The target is a 4-vinyl reductase (4VR) domain-containing protein from Desulfurococcales.

Target sequence: MTSSLSEDELSKLQEAIENESILIAKDVIADLYKGFEKVMMFAGGLLYNVAKKAGKSMVKNVIERGLITPEHALEALIYTIEKSGYADRMEIVERNEKKIVIRAWGTLLGAKLSEERRKKPVDAPVVGFIAGWLEEAWGRKVDGKEVKCLAKGDPYCEFELKLK

Starting minibinder: MSELEEAIEVFKKAMEEAKDEDEAEEVLEKAIKYLSEKYSTDELLSMLKKIMNKDNEDSKVYAALLYQTLYYKNGNILFR

All structures and outcomes described here are model predictions, not experimental measurements.

The first variant, Leu48→Phe + Leu78→Lys + Arg80→Tyr, scores above the starting binder and becomes the parent for further mutations. Leu48 in helix 3 only grazes the target, whereas Phe48 rests against target Ile24, Val28 and Leu32. In the binder's terminal strand, Lys78 adds a salt bridge to target Glu18, and Tyr80 lies along target Leu23, Ile24 and Ala25, both keeping their backbone hydrogen bonds. Fuller hydrophobic packing and the charge pair may both help, but their effects cannot be separated.

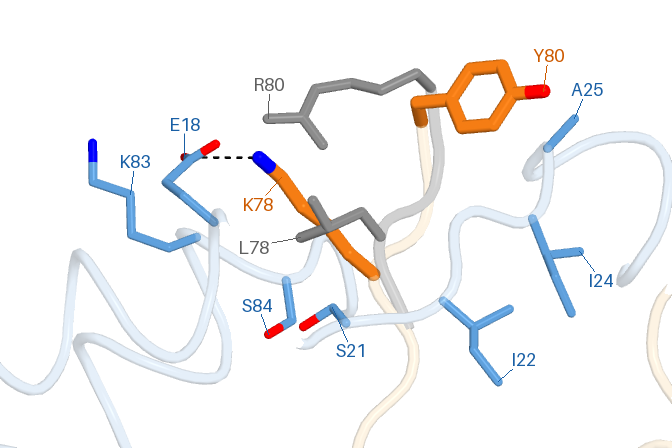
Leu78→Lys + Arg80→Tyr near target Glu18, Ile22, Ile24 and Ala25, with old side chains gray, new ones orange and target residues blue. In every panel, a dashed line is a polar contact in that particular model; some don't hold up in repeat predictions, and the text doesn't count them.

With Gly75→Pro + Tyr80→Val, computed binding goes up, and both mutations are kept. Proline settles against target Ala54, Ser57 and Met58, a surface glycine hardly reaches, and may also stiffen the binder's loop. Val80 gives up the tyrosine's packing but retains the backbone hydrogen bonds to target Ile24 and Lys26, suggesting that a large side chain is dispensable there.

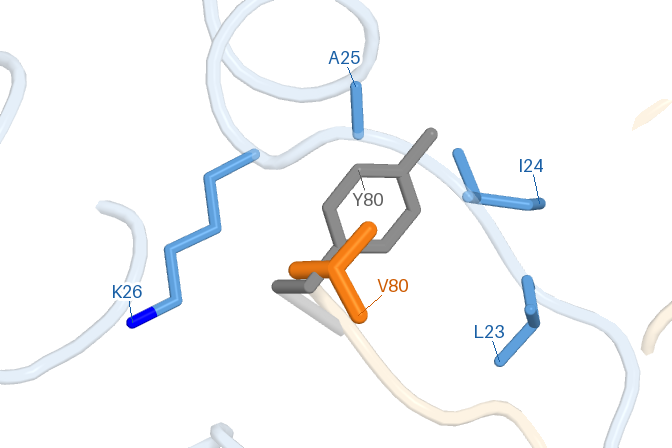
Tyr80→Val beside target Leu23, Ile24, Ala25 and Lys26.

Gln68→Met, in helix 4, scores above the parent and is carried forward. Glutamine contacts only target Val50, while methionine also reaches target Phe36 and Leu47. A flexible nonpolar chain probably suits this hydrophobic patch better than an amide, which is costly to bury without hydrogen-bond partners.

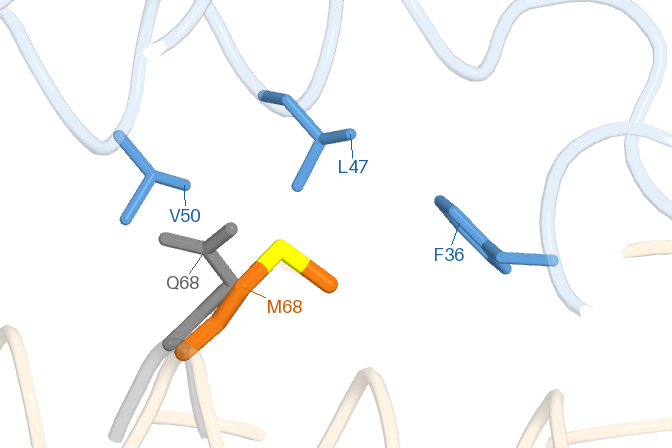
Gln68→Met with target Phe36, Leu47 and Val50.

Glu21→Leu + Ala24→Phe + Pro75→Gln sends computed binding sharply down, so the parent stays. In helix 2, Leu21 remains on target Phe42, but Phe24 meets target Met40 where alanine meets target Leu46. Gln75 leaves the proline's site for target Ile22, and the salt bridge from binder Glu29 to target Lys53 disappears. Lost loop packing or a displaced helix 2 could each contribute.

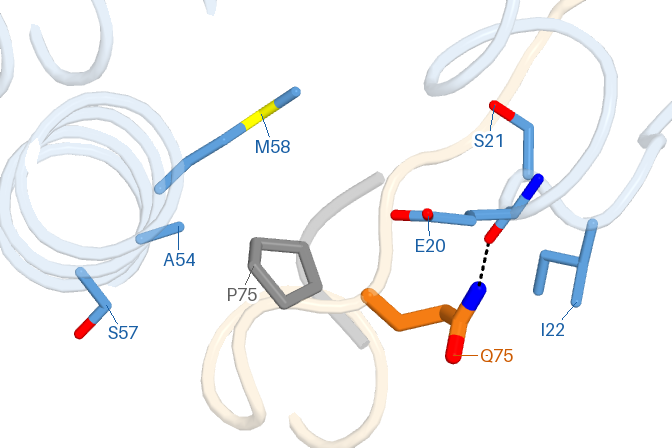
Pro75→Gln with target Ile22, Ala54, Ser57 and Met58.

The Ile77→Thr variant scores far below the parent and is dropped. From the binder's strand, isoleucine touches target Ile22 and Ile24, while the smaller, polar threonine holds only the latter. Neighboring binder Asn76 also loses its hydrogen bond to the backbone of target Ala16. The strand seems to need hydrophobic support here in addition to its backbone pairing.

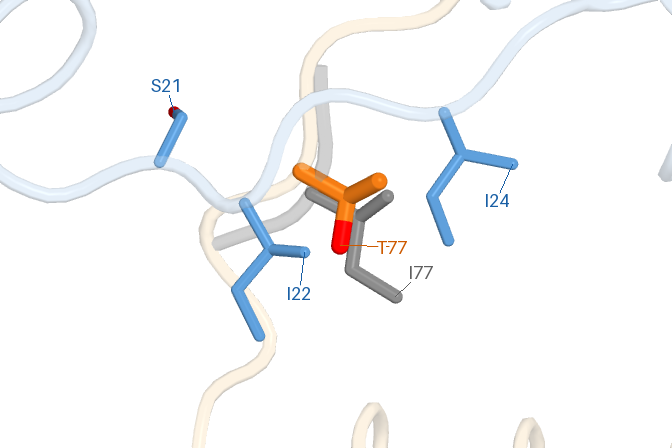
Ile77→Thr beside target Ser21, Ile22 and Ile24.

For Ala64→Trp in helix 4, computed binding goes down and the parent is retained. Alanine contacts only target Phe36. Tryptophan adds target Leu32, Tyr33 and Leu47, plus a hydrogen bond to the backbone of that Leu32. These gains do not explain the decline, though the large, rigid ring may be hard to fit without strain.

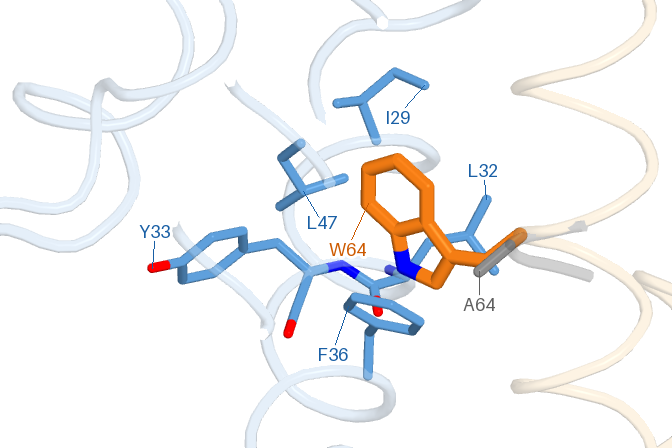
Ala64→Trp among target Leu32, Tyr33, Phe36 and Leu47.

Phe48→Met + Leu70→Thr + Val80→Asn scores far below the parent and is set aside. Met48 loses most of the ring's contact with target Ile24, Val28 and Leu32. Binder position 70 only brushes target Ile22 with either side chain, and Asn80 keeps the strand pairing while adding contact with target Leu23. Binder Asn74 and Asn76 lose hydrogen bonds to the target backbone, so a disturbed loop may contribute, but no single mutation can be blamed.

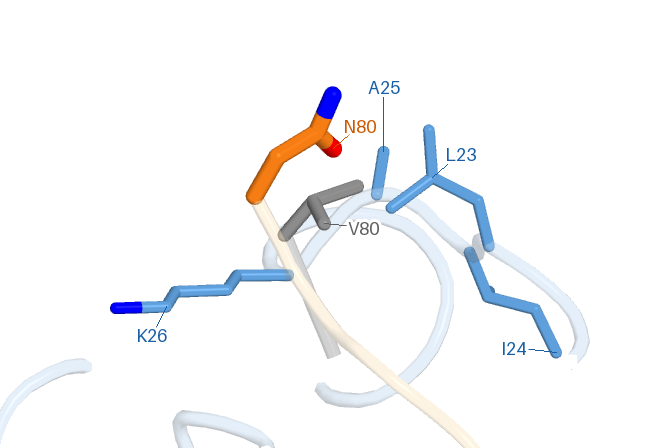
Val80→Asn alongside target Leu23, Ile24, Ala25 and Lys26.

After Ala63→Phe, computed binding goes down steeply, and the mutation is discarded. This helix 4 alanine sits just within reach of target Leu32. The variant's binding pose cannot be predicted reliably, so there are no new contacts to interpret, and lack of room for the ring is only a guess.

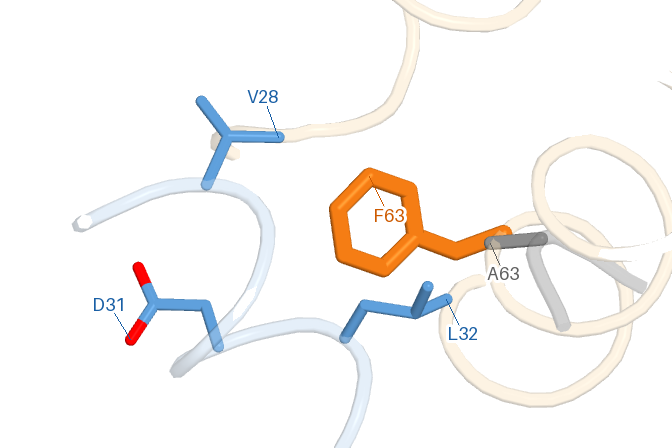
Ala63→Phe near target Val28, Asp31 and Leu32.

Ala64→Met + Tyr71→Trp scores above the parent and replaces it. Met64 extends from target Phe36 to Leu32 and Tyr33, perhaps bending to fit where tryptophan cannot. Further along helix 4, Trp71 preserves the contacts with target Ala51 and Ala54 and the hydrogen bond to target Tyr86, and its broader ring also presses against target Tyr86 and Pro125. Either mutation, or both, could supply the gain.

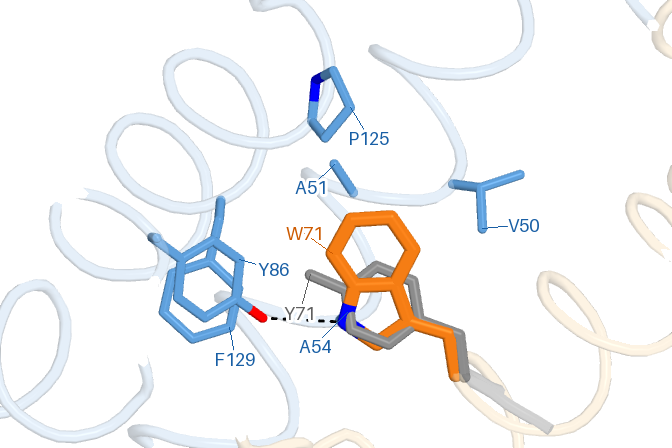
Tyr71→Trp among target Ala51, Ala54, Tyr86 and Pro125.

Glu16→Lys leaves computed binding about the same and is not adopted. Neither side chain makes lasting contact with the target from this helix 1 position, which probably explains why reversing the charge matters little despite some shifts in packing elsewhere.

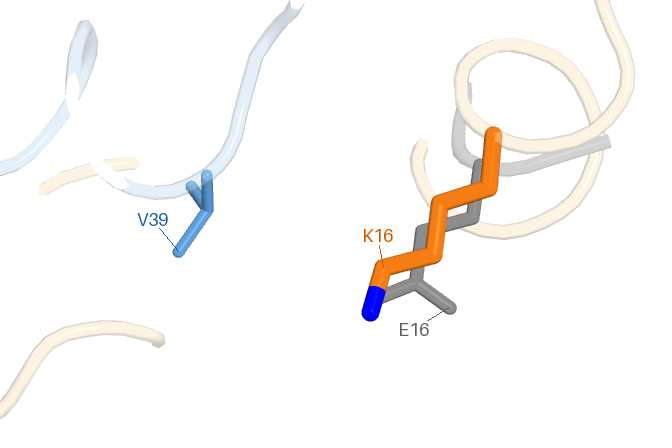
Glu16→Lys shown with target Val39.

With Pro75→Tyr + Phe79→Met, the variant scores below the parent, which stays in place. Tyr75 abandons target Ala54, Ser57 and Met58 for target Glu20, Ser21 and Ile22. Met79 retains the phenylalanine's partners, including target Ile29, Tyr86 and Leu108, and adds target Ile24. The loop change resembles that seen with Gln75, making loss of proline a plausible cause, although neither variant isolates it.

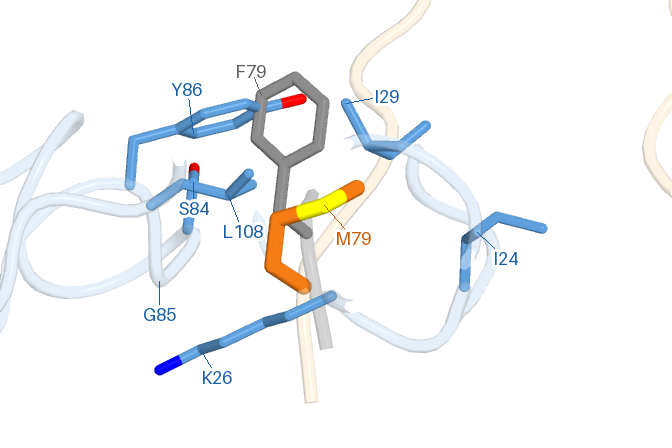
Phe79→Met among target Ile24, Lys26, Ile29, Tyr86 and Leu108.

Tyr67→Phe takes computed binding up and joins the parent. Both rings reach from helix 4 to target Ile24 and Ile29, so the contacts alone do not account for the gain. The tyrosine makes no hydrogen bond to the target at this stage, and removing its hydroxyl may lower the cost of burial.

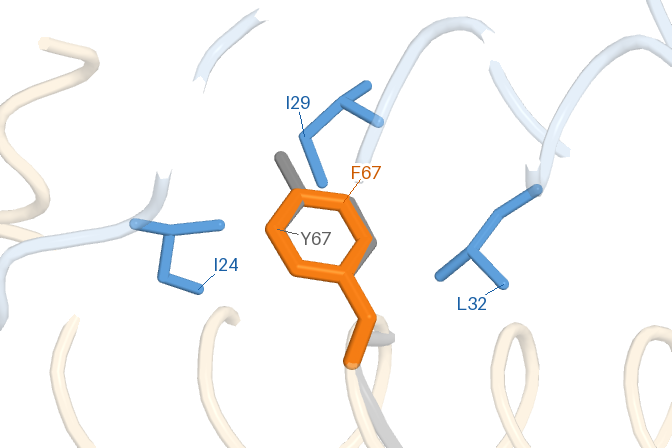
Tyr67→Phe with target Ile24, Ile29 and Leu32.

Met15→Ile + Leu28→Ser + Glu29→Asp scores about level with the parent and is not kept. Ile15 stays on target Met40, while Ser28 largely lets go of target Leu46. Asp29 maintains the salt bridge to target Lys53 and gains a hydrogen bond to target Asn49 as binder Glu25 loses its own. This part of the interface may be tolerant, or the changes may offset one another.

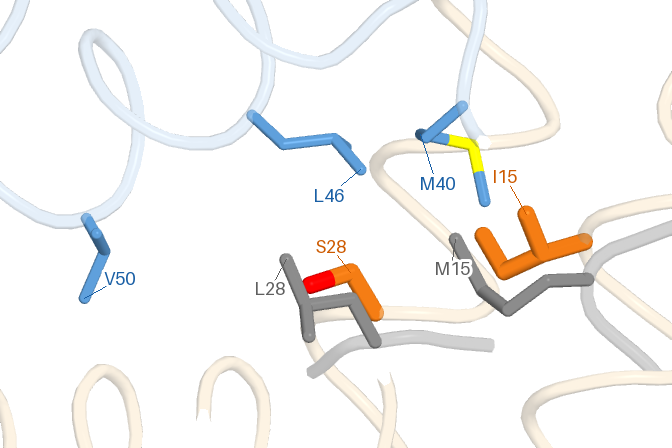
Met15→Ile + Leu28→Ser near target Met40, Leu46 and Val50.

Asp20→Gly makes no clear difference to computed binding, and the parent stands. Either residue, in the loop before helix 2, only skims target Phe42, so the acidic side chain appears to contribute little.

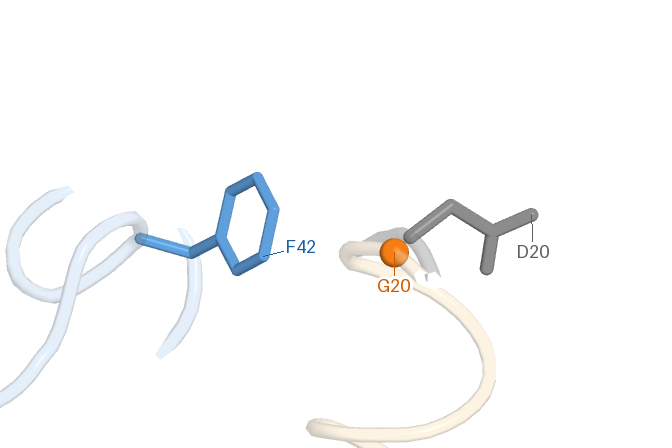
Asp20→Gly beside target Phe42.

The Asp20→Ser + Phe48→Met + Val80→Arg variant roughly matches the parent and is left behind. Ser20 remains at the fringe of target Phe42, and Met48 loosens the contact with target Val28 and Leu32. Arg80 adds contact with target Leu23 while keeping the backbone pairing. Compensation is possible, but the result suggests that Met48 alone does not explain the steep fall seen when it accompanies Thr70 and Asn80.

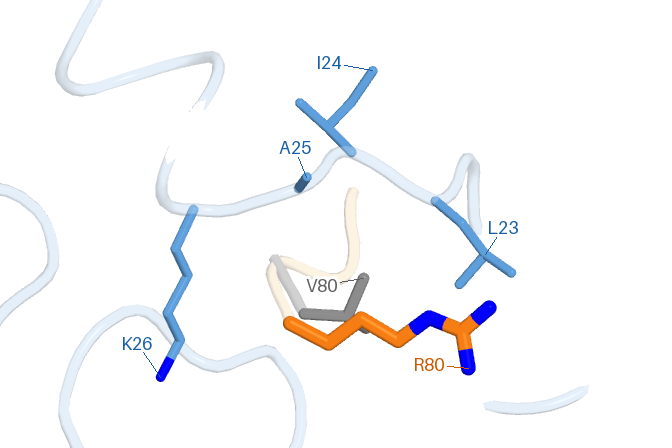
Val80→Arg alongside target Leu23, Ile24, Ala25 and Lys26.

With Met15→Ile alone, computed binding holds about steady, so the parent keeps methionine. Both side chains lean on target Met40 from helix 1, and binder Ala24 now touches it too. Either hydrophobic residue seems adequate.

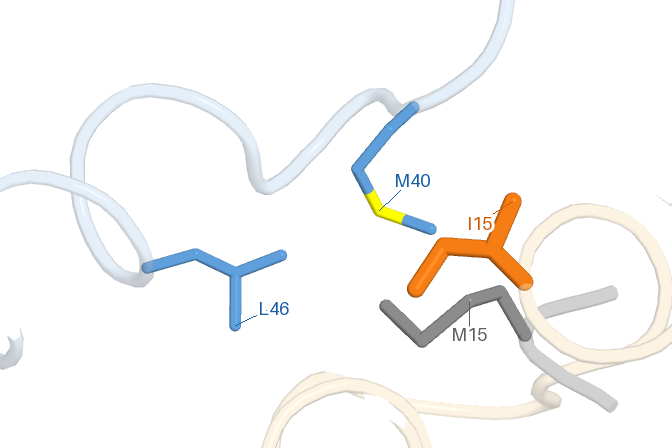
Met15→Ile with target Met40 and Leu46.

Val10→Lys + Asp20→Gly scores much like the parent and is not carried forward. Binder position 10 has no persistent target partner before or after, and Gly20 is as marginal to target Phe42 as aspartate is. The essentially unchanged interface fits the outcome.

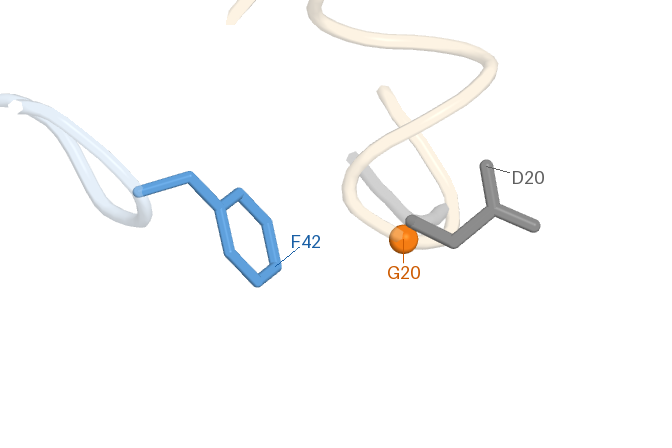
Asp20→Gly shown with target Phe42.

For Ile32→Gln + Met68→Glu + Phe79→Met, computed binding goes far down, and the parent is retained. Binder position 32 scarcely reaches target Val50 either way. Glu68 loses target Phe36 and Leu47, while Met79 trades packing against target Lys26 for target Ser84. A charge at the hydrophobic patch is the likeliest cause, given the gain from Gln68→Met alone, though the other mutations may share the cost.

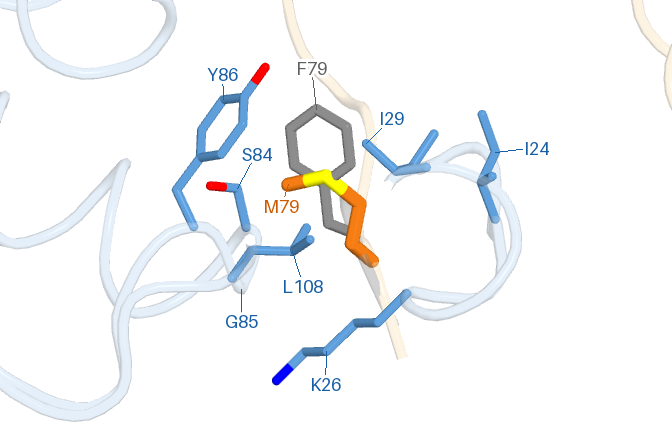
Phe79→Met with target Lys26, Ile29, Ser84, Tyr86 and Leu108.

The best design is the parent established by Tyr67→Phe. It carries Leu48→Phe + Ala64→Met + Tyr67→Phe + Gln68→Met + Tyr71→Trp + Gly75→Pro + Leu78→Lys + Arg80→Val, scores far above the starting binder and has a confidently predicted interface.

Final sequence: MSELEEAIEVFKKAMEEAKDEDEAEEVLEKAIKYLSEKYSTDELLSMFKKIMNKDNEDSKVYAMLLFMTLWYKNPNIKFV

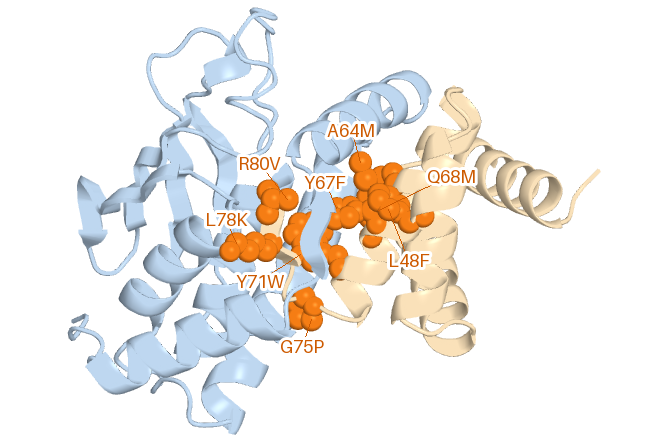
The final complex, with the target pale blue, the binder pale orange and side chains that differ from the start as orange spheres.

The predictions favor a binder that combines a hydrophobic face on helix 4 with a strand paired to the target backbone at Ile22, Ile24 and Lys26. Single mutations give the clearest support for Phe67 against target Ile24 and Ile29, flexible nonpolar Met68 against target Phe36, Leu47 and Val50, and hydrophobic Ile77 against target Ile22 and Ile24. Combined mutations suggest a flexible methionine at binder position 64, a broad aromatic ring at 71 and proline at 75. Binder Phe79 is worth retaining beside target Ile29, Tyr86 and Leu108, although its role is never isolated. Binder positions 10, 15, 16 and 20 tolerate the substitutions tried, and 28, 29, 48 and 80 allow change in some combinations.

The predictions disfavor phenylalanine at binder position 63, tryptophan at 64, and polar or charged side chains at 68 and 77. Replacing Pro75 with residues that leave the target helix around Ala54 and Met58 also appears unfavorable.